Client: My starting design is a 65-residue minibinder against a CBM-cenC domain-containing protein from Chengkuizengella. How does it sit?

Target, possibly one domain of the protein: MKYNYIKKRDYSFTGREILKSRNDLTNWRYWCTDSKVETNVETTPMGDVLEVTKVTPRRLNSILFQNIKMNPKNKKLKFSIWLKADRPHIATIKIQTMNSSESNTSDSIKVTNEWSYYKVTNKFLKDNEVITVVLWPGGFNGTSDAVYAWGASLVQI

Starting design: MEREKENLFVAIMAVGGKNPDVVKLAQEFLDSDDIDEQREIAKQVAGYLGPEFNAEKEFEEMLKR

Predicted starting complex, target first:
């Protein structure tokens, strides 16, 4: 057997989906676990299959997130997601790191009763071990109204 | 408990991570293995974040799980 001294270097994530669970947010991690998270409640924005997750927060500081083990240094990352709500309100989506204040946050995104595509991007300059993508349905404006989510995505651009 | 501590850390960073003093406290919270120390740090974080995110109350909720 040949010994493989030449290993693939760390992959560029350009054009490759980084998130492991895009549609089923019941597989995401939570703060405030008494929020109701229900998958397969509605058809996608395209109108086809039941793949939408409804998040009904119990409290204003209820968040959902995924931690991704990667070093983001010198990478430009885009987190995007489709959202709507029964009641129009302000929510927050974010990319953050575990050990620095370096982040790019959409402090306010207006979710409406129509599906819309939202995104946040950041070029990270510092070493880190983890990138976190965040959905905060209540956001900084303090509402706990529910949102419907589909098609979450994290890519290097 | 370690998983729930990490979850609370992520929430503190999501709310207050623009403030370097909060970041430092959050990192100390994550690194601590002592429940009483963690509680004290959560009290300090609550002082920075105010009533909109009462980190001390959130910490006590964590312990009930």
């Amino acid at each position: 057997m040949k010994y493989n001294y030449i290993k693939k270097r760390d992959y560029s994530f350009t054009g490759r989906e980084i998130l492991k669970s895009r549609n089923d947010l019941t597989n995401w991690r939570y703060w405030c676990t008494d929020s109701k998270v229900e998958t397969n409640v509605e058809t996608t924005p395209m109108g086809d299959v039941l793949e939408v997750t409804k998040v009904t927060p119990r409290r204003l500081n209820s968040i959902l997130f995924q931690n991704i083990k990667m070093n983001p240094k010198n990478k430009k990352l885009k987190f995007s997601i489709w959202l709507k709500a029964d009641r129009p309100h302000i929510a927050t989506i974010k990319i953050q790191t575990m050990n620095s204040s370096e982040s790019n946050t959409s402090d306010s995104i207006k979710v409406t009763n129509e599906w819309s595509y939202y995104k946040v991007t950041n070029k990270f300059l510092k070493d880190n071990e983890v990138i976190t993508v965040v959905l905060w349905p209540g956001g900084f404006n303090g509402t706990s109204d529910a949102v419907y989510a589909w098609g979450a995505s994290l890519v290097q651009i | 408990m370690e998983r729930e501590k990490e979850n609370l850390f992520v929430a503190i960073m999501a709310v207050g991570g623009k403030n370097p003093d909060v970041v430092k406290l959050a990192q100390e919270f994550l690194d601590s293995d002592d429940i009483d120390e963690q509680r004290e740090i959560a009290k300090q974080v609550a002082g920075y974040l105010g009533p909109e995110f009462n980190a001390e109350k959130e910490f006590e909720e964590m312990l009930k799980r």

Consultant: Its first helix lies across the target's strands. Binder residues Leu8, Val10, Ala11 and Val15 cover the target's Trp31, Ile63, Phe65 and Trp136, while Glu6 and Asn7 engage the target's Arg29. From the fourth helix, the binder's Glu58 reaches the target's Trp31, Arg59 and Asn61. All structures and binding effects here are computed, not measured.

Client: If p.Val15Ile + p.Arg65Asn were the only difference from the start, would binding remain the same?

Consultant: No, it is predicted to decrease. The binder's Val15 rests on the target's Trp136, and its Arg65 on the target's Trp31 and Thr33. Isoleucine adds bulk and asparagine shortens the reach, but the variant has no reliable pose to show which matters.

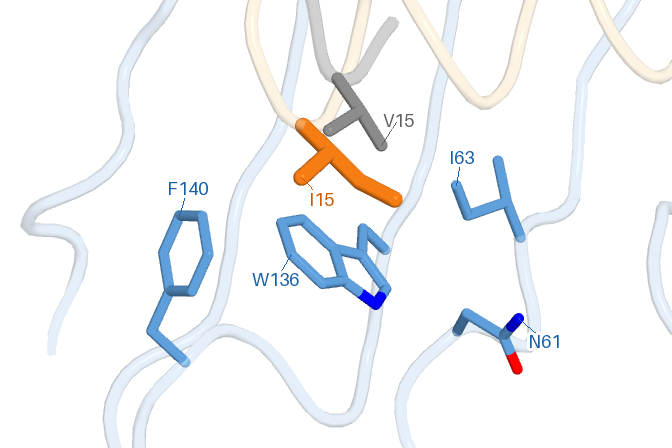
The edit p.Val15Ile near the target's Ile63 and Trp136, with the old side chain gray, the new one orange and target residues blue. In every panel, a dashed line is a polar contact in that particular model; the description keeps to bonds found in a majority of the models.

Client: Evaluate the effect of p.Phe9Pro + p.Glu58Ser on affinity.

Consultant: Predicted affinity falls sharply, and the placement becomes uncertain. Proline may distort the first helix where Phe9 meets the target's Met98. Serine lacks the charge behind Glu58's salt bridge to the target's Arg59. Either could be costly.

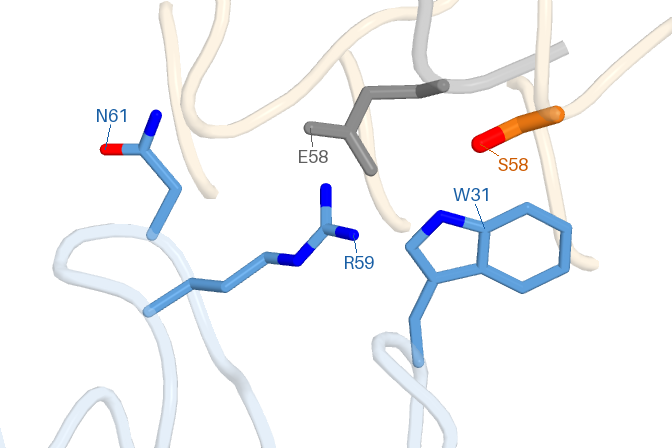
The edit p.Glu58Ser with the target's Trp31, Arg59 and Asn61.

Client: Is it true that p.Ala14Ile + p.Val23Ala would leave binding unaffected?

Consultant: No, modelled binding rises. Ala14 offers backbone hydrogen bonds to the target's Lys94 and Gln96. Ile14 keeps the first and nestles against the target's Ile63, Phe65 and Val134, a nonpolar patch suited to a branched hydrocarbon. In the second helix, Ala23 gives up most of Val23's contact with the target's Ser100 and Ser101. The new packing plausibly helps, though neither edit is tested alone. Both carry forward into the current lead.

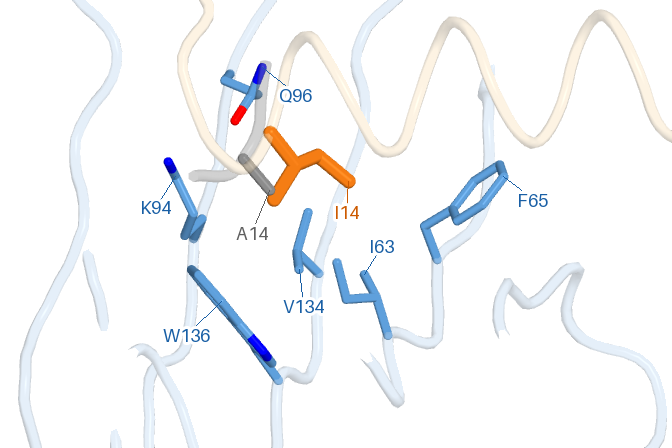
The edit p.Ala14Ile among the target's Ile63, Phe65, Lys94 and Val134.

Client: Would p.Glu6Ala + p.Val15Glu strengthen the grip?

Consultant: No, the predicted grip is far weaker, with no dependable pose. Alanine cannot keep Glu6's salt bridge to the target's Arg29. Glutamate brings a charge where Val15 meets the target's Trp136 and Phe140, and burying it against those rings would probably be unfavorable.

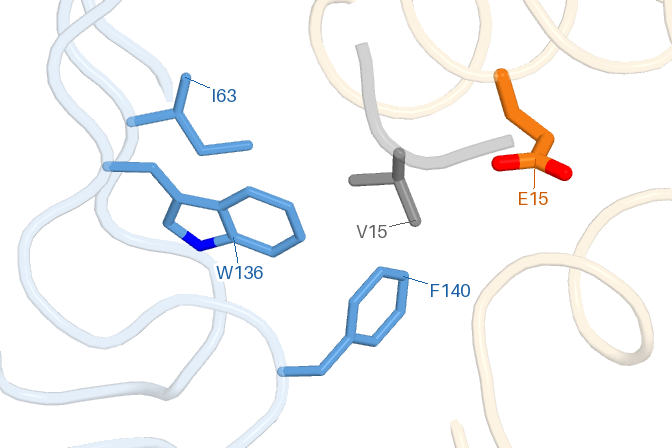
The edit p.Val15Glu, laid onto the earlier design's pose, beside the target's Trp136 and Phe140.

Client: With only p.Arg3Trp + p.Val15Trp changed in the current lead, would binding stay the same?

Consultant: No, it is expected to decline. Trp3 lies against the target's Arg29, removing a pairing of like charges. Trp15 keeps valine's contact with the target's Trp136 but trades Phe140 for Leu60 and Asn61. Its large ring may fit this spot less well.

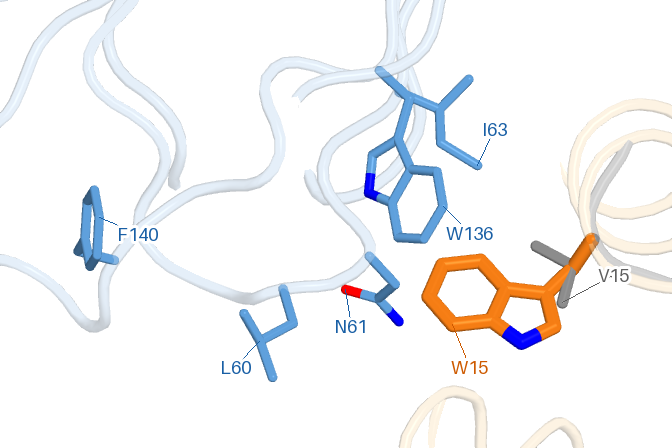
The edit p.Val15Trp with the target's Leu60, Asn61, Trp136 and Phe140.

Client: How does p.Phe53Gln + p.Glu58His affect affinity?

Consultant: Computed affinity drops steeply, leaving no trustworthy pose. Glutamine replaces a binder loop ring that leans on the target's Trp31 and Asn61, and histidine removes the negative charge facing the target's Arg59. This design cannot separate the two.

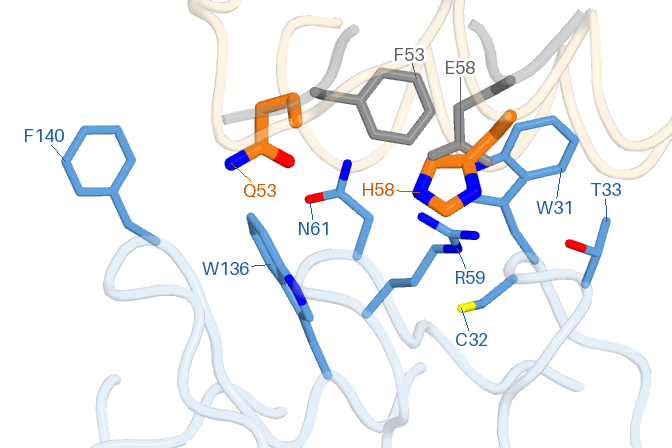
The edits p.Phe53Gln and p.Glu58His near the target's Trp31, Arg59 and Asn61.

Client: Would p.Glu52Ile + p.Glu58Asp leave binding untouched?

Consultant: No, it is predicted to rise. Glu52, in a binder loop, makes a backbone hydrogen bond to the target's Asn61, whereas Ile52 settles on the target's Leu60, Trp136 and Phe140, good partners for a nonpolar side chain. The shorter Asp58 preserves the links to the target's Trp31 and Arg59 and adds a hydrogen bond to Asn61. Either may contribute, and both join the current lead.

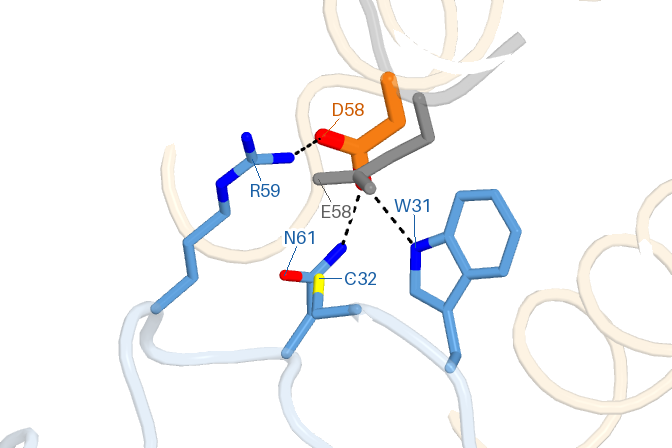
The edit p.Glu58Asp with the target's Trp31, Arg59 and Asn61.

Client: Does p.Glu4Arg + p.Asn7Asp tighten the hold?

Consultant: No, it loosens it in the prediction. Binder position 4 only grazes the target either way. Asn7 hydrogen-bonds to the target's Arg29 and the backbone of Tyr30. Asp7 forms a salt bridge with Arg29 instead, while the binder's Glu6 loses its own. The bridge therefore seems merely relocated, and aspartate lacks asparagine's side-chain hydrogen-bond donor.

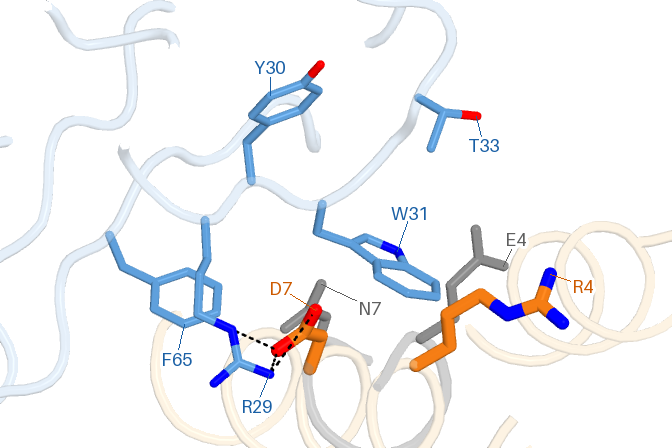
The edits p.Glu4Arg and p.Asn7Asp near the target's Arg29, Tyr30 and Trp31.

Client: If p.Arg3Asn + p.Glu61Ile were the only change, would binding hold steady?

Consultant: No, modelled binding decreases. Asn3 removes the positive charge beside the target's Arg29 but scarcely reaches it. In the fourth helix, Ile61 gives up Glu61's salt bridge and only brushes the target's Arg59 and Thr33. That lost bridge is a plausible cause, although the binder's Asn7 also loses its bond to the target's Tyr30.

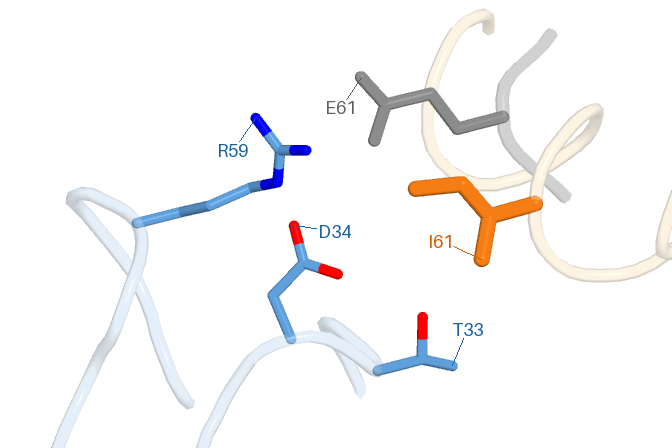
The edit p.Glu61Ile beside the target's Thr33, Asp34 and Arg59.

Client: Assess what p.Arg3Phe + p.Met13Thr does to affinity.

Consultant: Predicted affinity decreases greatly. Phe3 rests on the target's Arg29. Thr13 exchanges methionine's packing against the target's Met98 for a hydrogen bond to Gln96. Next door, the binder's Ile14 gains the target's Trp136 but loses Phe65 and its bond to Lys94. Threonine is short and less comfortable in helices, so it may shift this stretch.

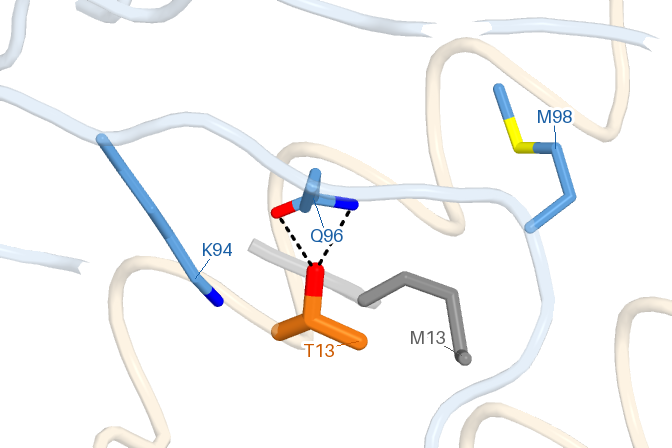
The edit p.Met13Thr with the target's Lys94, Gln96 and Met98.

Client: Is it true that p.Ile14Ala + p.Ile52Leu makes no difference to binding?

Consultant: Yes, predicted binding is essentially unaffected. Of the isoleucines' partners on the target, Ala14 retains only Ile63 and Leu52 only Leu60. The binder's Val10 gains a backbone hydrogen bond to the target's Gln96 and contact with Thr132, which may compensate. So neither isoleucine looks indispensable, but the current lead keeps both.

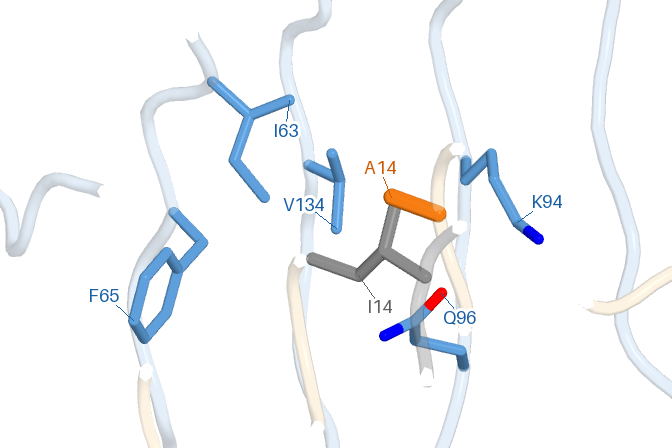
The edit p.Ile14Ala among the target's Ile63, Phe65 and Val134.

Client: Would p.Asp21Lys + p.Ala42Phe strengthen the grip?

Consultant: Yes, it strengthens computed binding. These positions, in the second and third helices, make no lasting target contact before or after. Elsewhere, the binder's Ile52 gains packing and a backbone hydrogen bond with the target's Asn61, and its Lys57 meets the target's Arg59. An effect through the binder's fold is possible, but direct contacts do not explain the gain. Both edits enter the current lead.

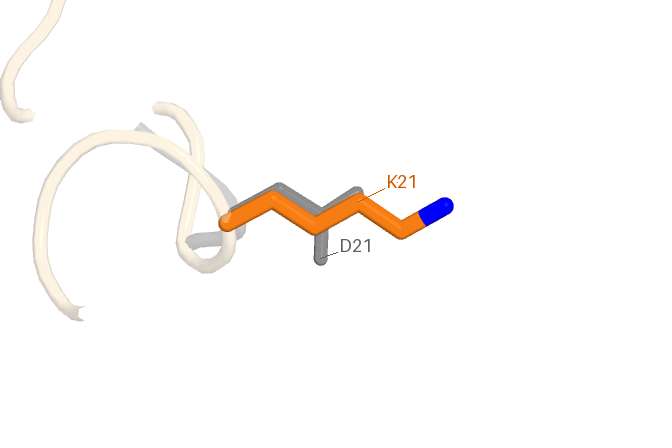
The edit p.Asp21Lys, with no target residue near enough to draw.

Client: If only p.Arg3Glu + p.Val15Ile differed from the current lead, would binding be the same?

Consultant: No, it is expected to decrease, even though Glu3 turns a like-charge pairing with the target's Arg29 into a salt bridge. Ile15 extends valine's contact from the target's Trp136 to Asn61 and Ile63, while the binder's Ile52 loses Trp136. The larger side chain may crowd its neighbor off that ring.

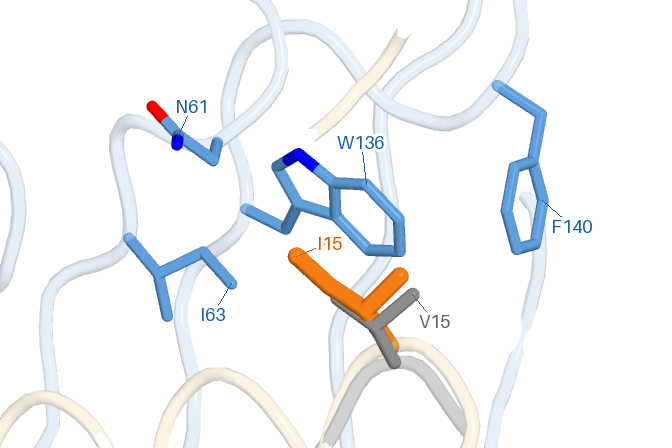
The edit p.Val15Ile with the target's Asn61, Ile63 and Trp136.

Client: Evaluate the effect of p.Asn7Phe + p.Ile14Ala on affinity.

Consultant: Modelled affinity falls a long way, and no convincing pose emerges. Phenylalanine is bulky and cannot make Asn7's hydrogen bond to the target's Arg29, while alanine shrinks the cover over the target's Phe65 and Val134. Ala14 is tolerated in another pairing, so suspicion leans toward Phe7, without proof.

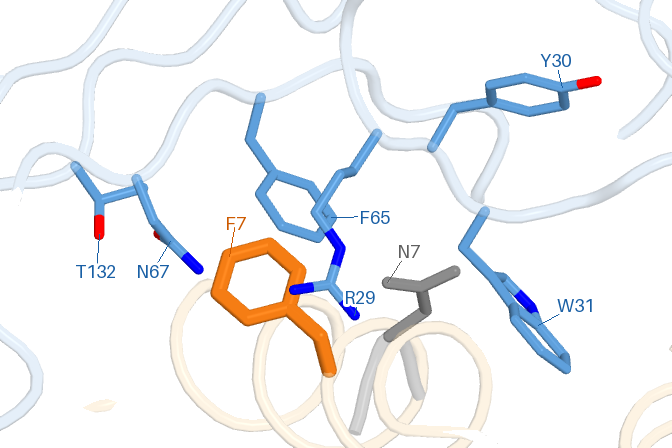
The edit p.Asn7Phe, laid onto the earlier design's pose, near the target's Arg29, Trp31 and Phe65.

Client: Would binding be unaffected by p.Glu61Pro + p.Lys64Ile?

Consultant: No, it is predicted to drop. Glu61 lies against the target's Trp31 and pairs with Arg59, despite the like charge of nearby Asp34. Pro61 maintains no target contact and may disturb the fourth helix. Binder position 64 stays clear of the target either way, so position 61 is the likelier cause.

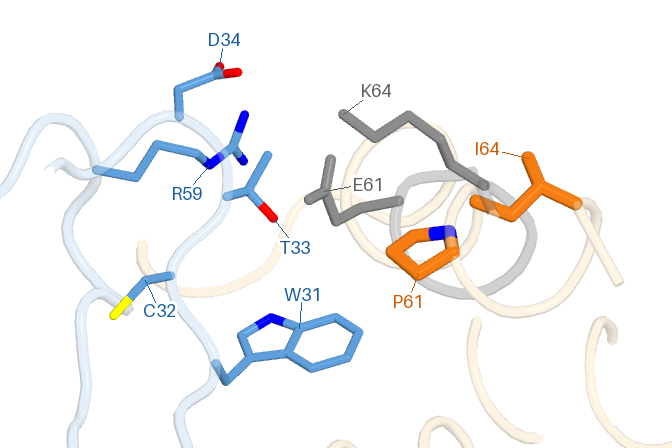
The edits p.Glu61Pro and p.Lys64Ile, with the target's Trp31, Asp34 and Arg59.

Client: Would p.Arg3Glu + p.Phe9Tyr improve the hold?

Consultant: No, predicted binding stays roughly level. Glu3 again bridges to the target's Arg29, replacing Arg3's backbone hydrogen bond. The more polar Tyr9 only skims the target's Met98, and the binder's Met13 moves from that residue to the target's Asn99 and Ser100. Gains and losses may cancel. The result also casts suspicion on Ile15 in the other Glu3 design. The current lead stands.

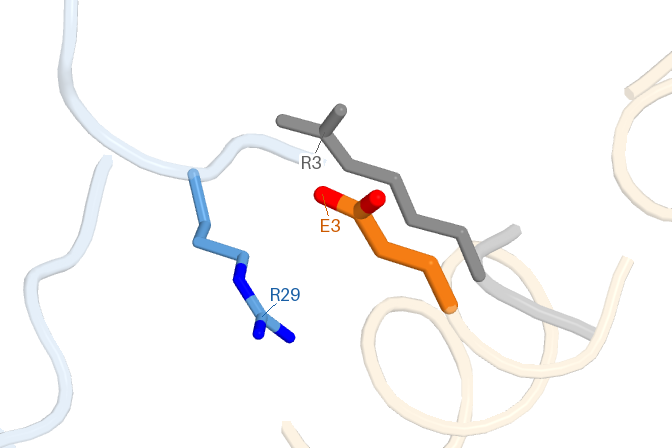
The edit p.Arg3Glu beside the target's Arg29.

Client: With p.Lys57Tyr + p.Asp58Tyr as the only difference, would binding remain the same?

Consultant: No, computed binding decreases heavily. Tyr57 loses lysine's contact with the target's Arg59. Tyr58 still touches the target's Trp31 but forfeits aspartate's hydrogen bonds and salt bridge. The binder's Ile52 also loses packing on the target's Asn61 and Trp136, suggesting that the rings unsettle this corner.

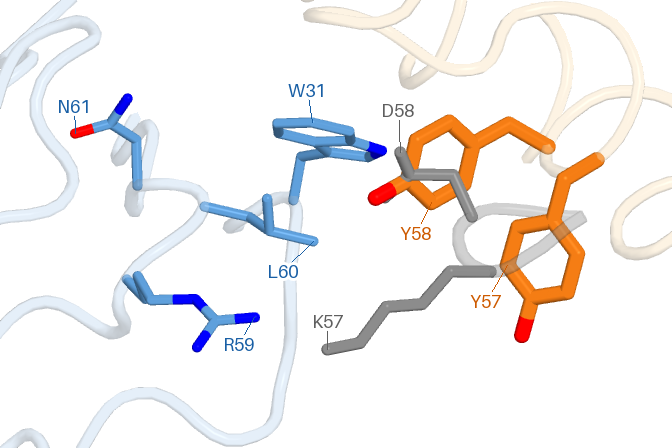
The edits p.Lys57Tyr and p.Asp58Tyr near the target's Trp31, Arg59 and Asn61.

Client: Which design is best overall?

Consultant: The one carrying p.Ala14Ile + p.Asp21Lys + p.Val23Ala + p.Ala42Phe + p.Glu52Ile + p.Glu58Asp. It is predicted to bind far better than the start, with a confidently modelled interface.

Its sequence: MEREKENLFVAIMIVGGKNPKVAKLAQEFLDSDDIDEQREIFKQVAGYLGPIFNAEKDFEEMLKR

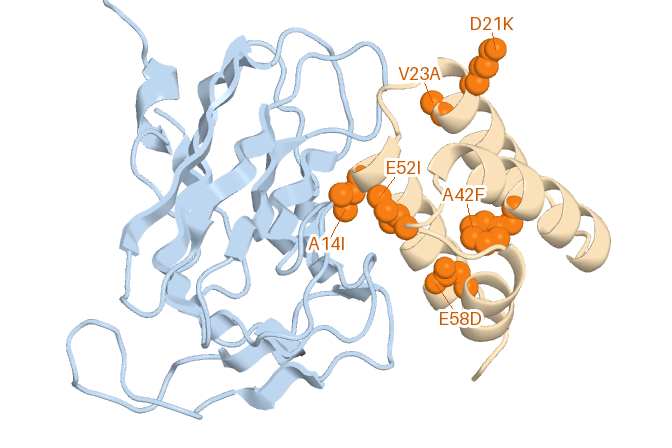
The final complex, with the target pale blue, the binder pale orange and side chains that differ from the start as orange spheres.

Client: What does this target want from a binder?

Consultant: The predictions favor nonpolar packing flanked by polar anchors, although paired edits make each preference an inference. On the binder, Leu8, Ala11 and Met62 cover the target's Trp31, while Phe9, Val10 and Met13 meet the target's Met98. Isoleucine suits binder position 14, over the target's Ile63, Phe65 and Val134, and position 52, over its Leu60, Trp136 and Phe140, though alanine and leucine there are tolerated together. Position 15 favors compact valine against the target's Trp136.

For the anchors, the predictions favor the binder's Glu6 and Asn7 at the target's Arg29, and acids at binder positions 58 and 61 facing the target's Arg59. Lys21 and Phe42 are worth keeping as a pair, despite lying outside the interface.

They argue against extra bulk or charge at position 15, removing those acids, replacing Asn7, and putting proline in the contacting helices. A new salt bridge is no guarantee either: none of the designs that add one to the target's Arg29 is predicted to bind better.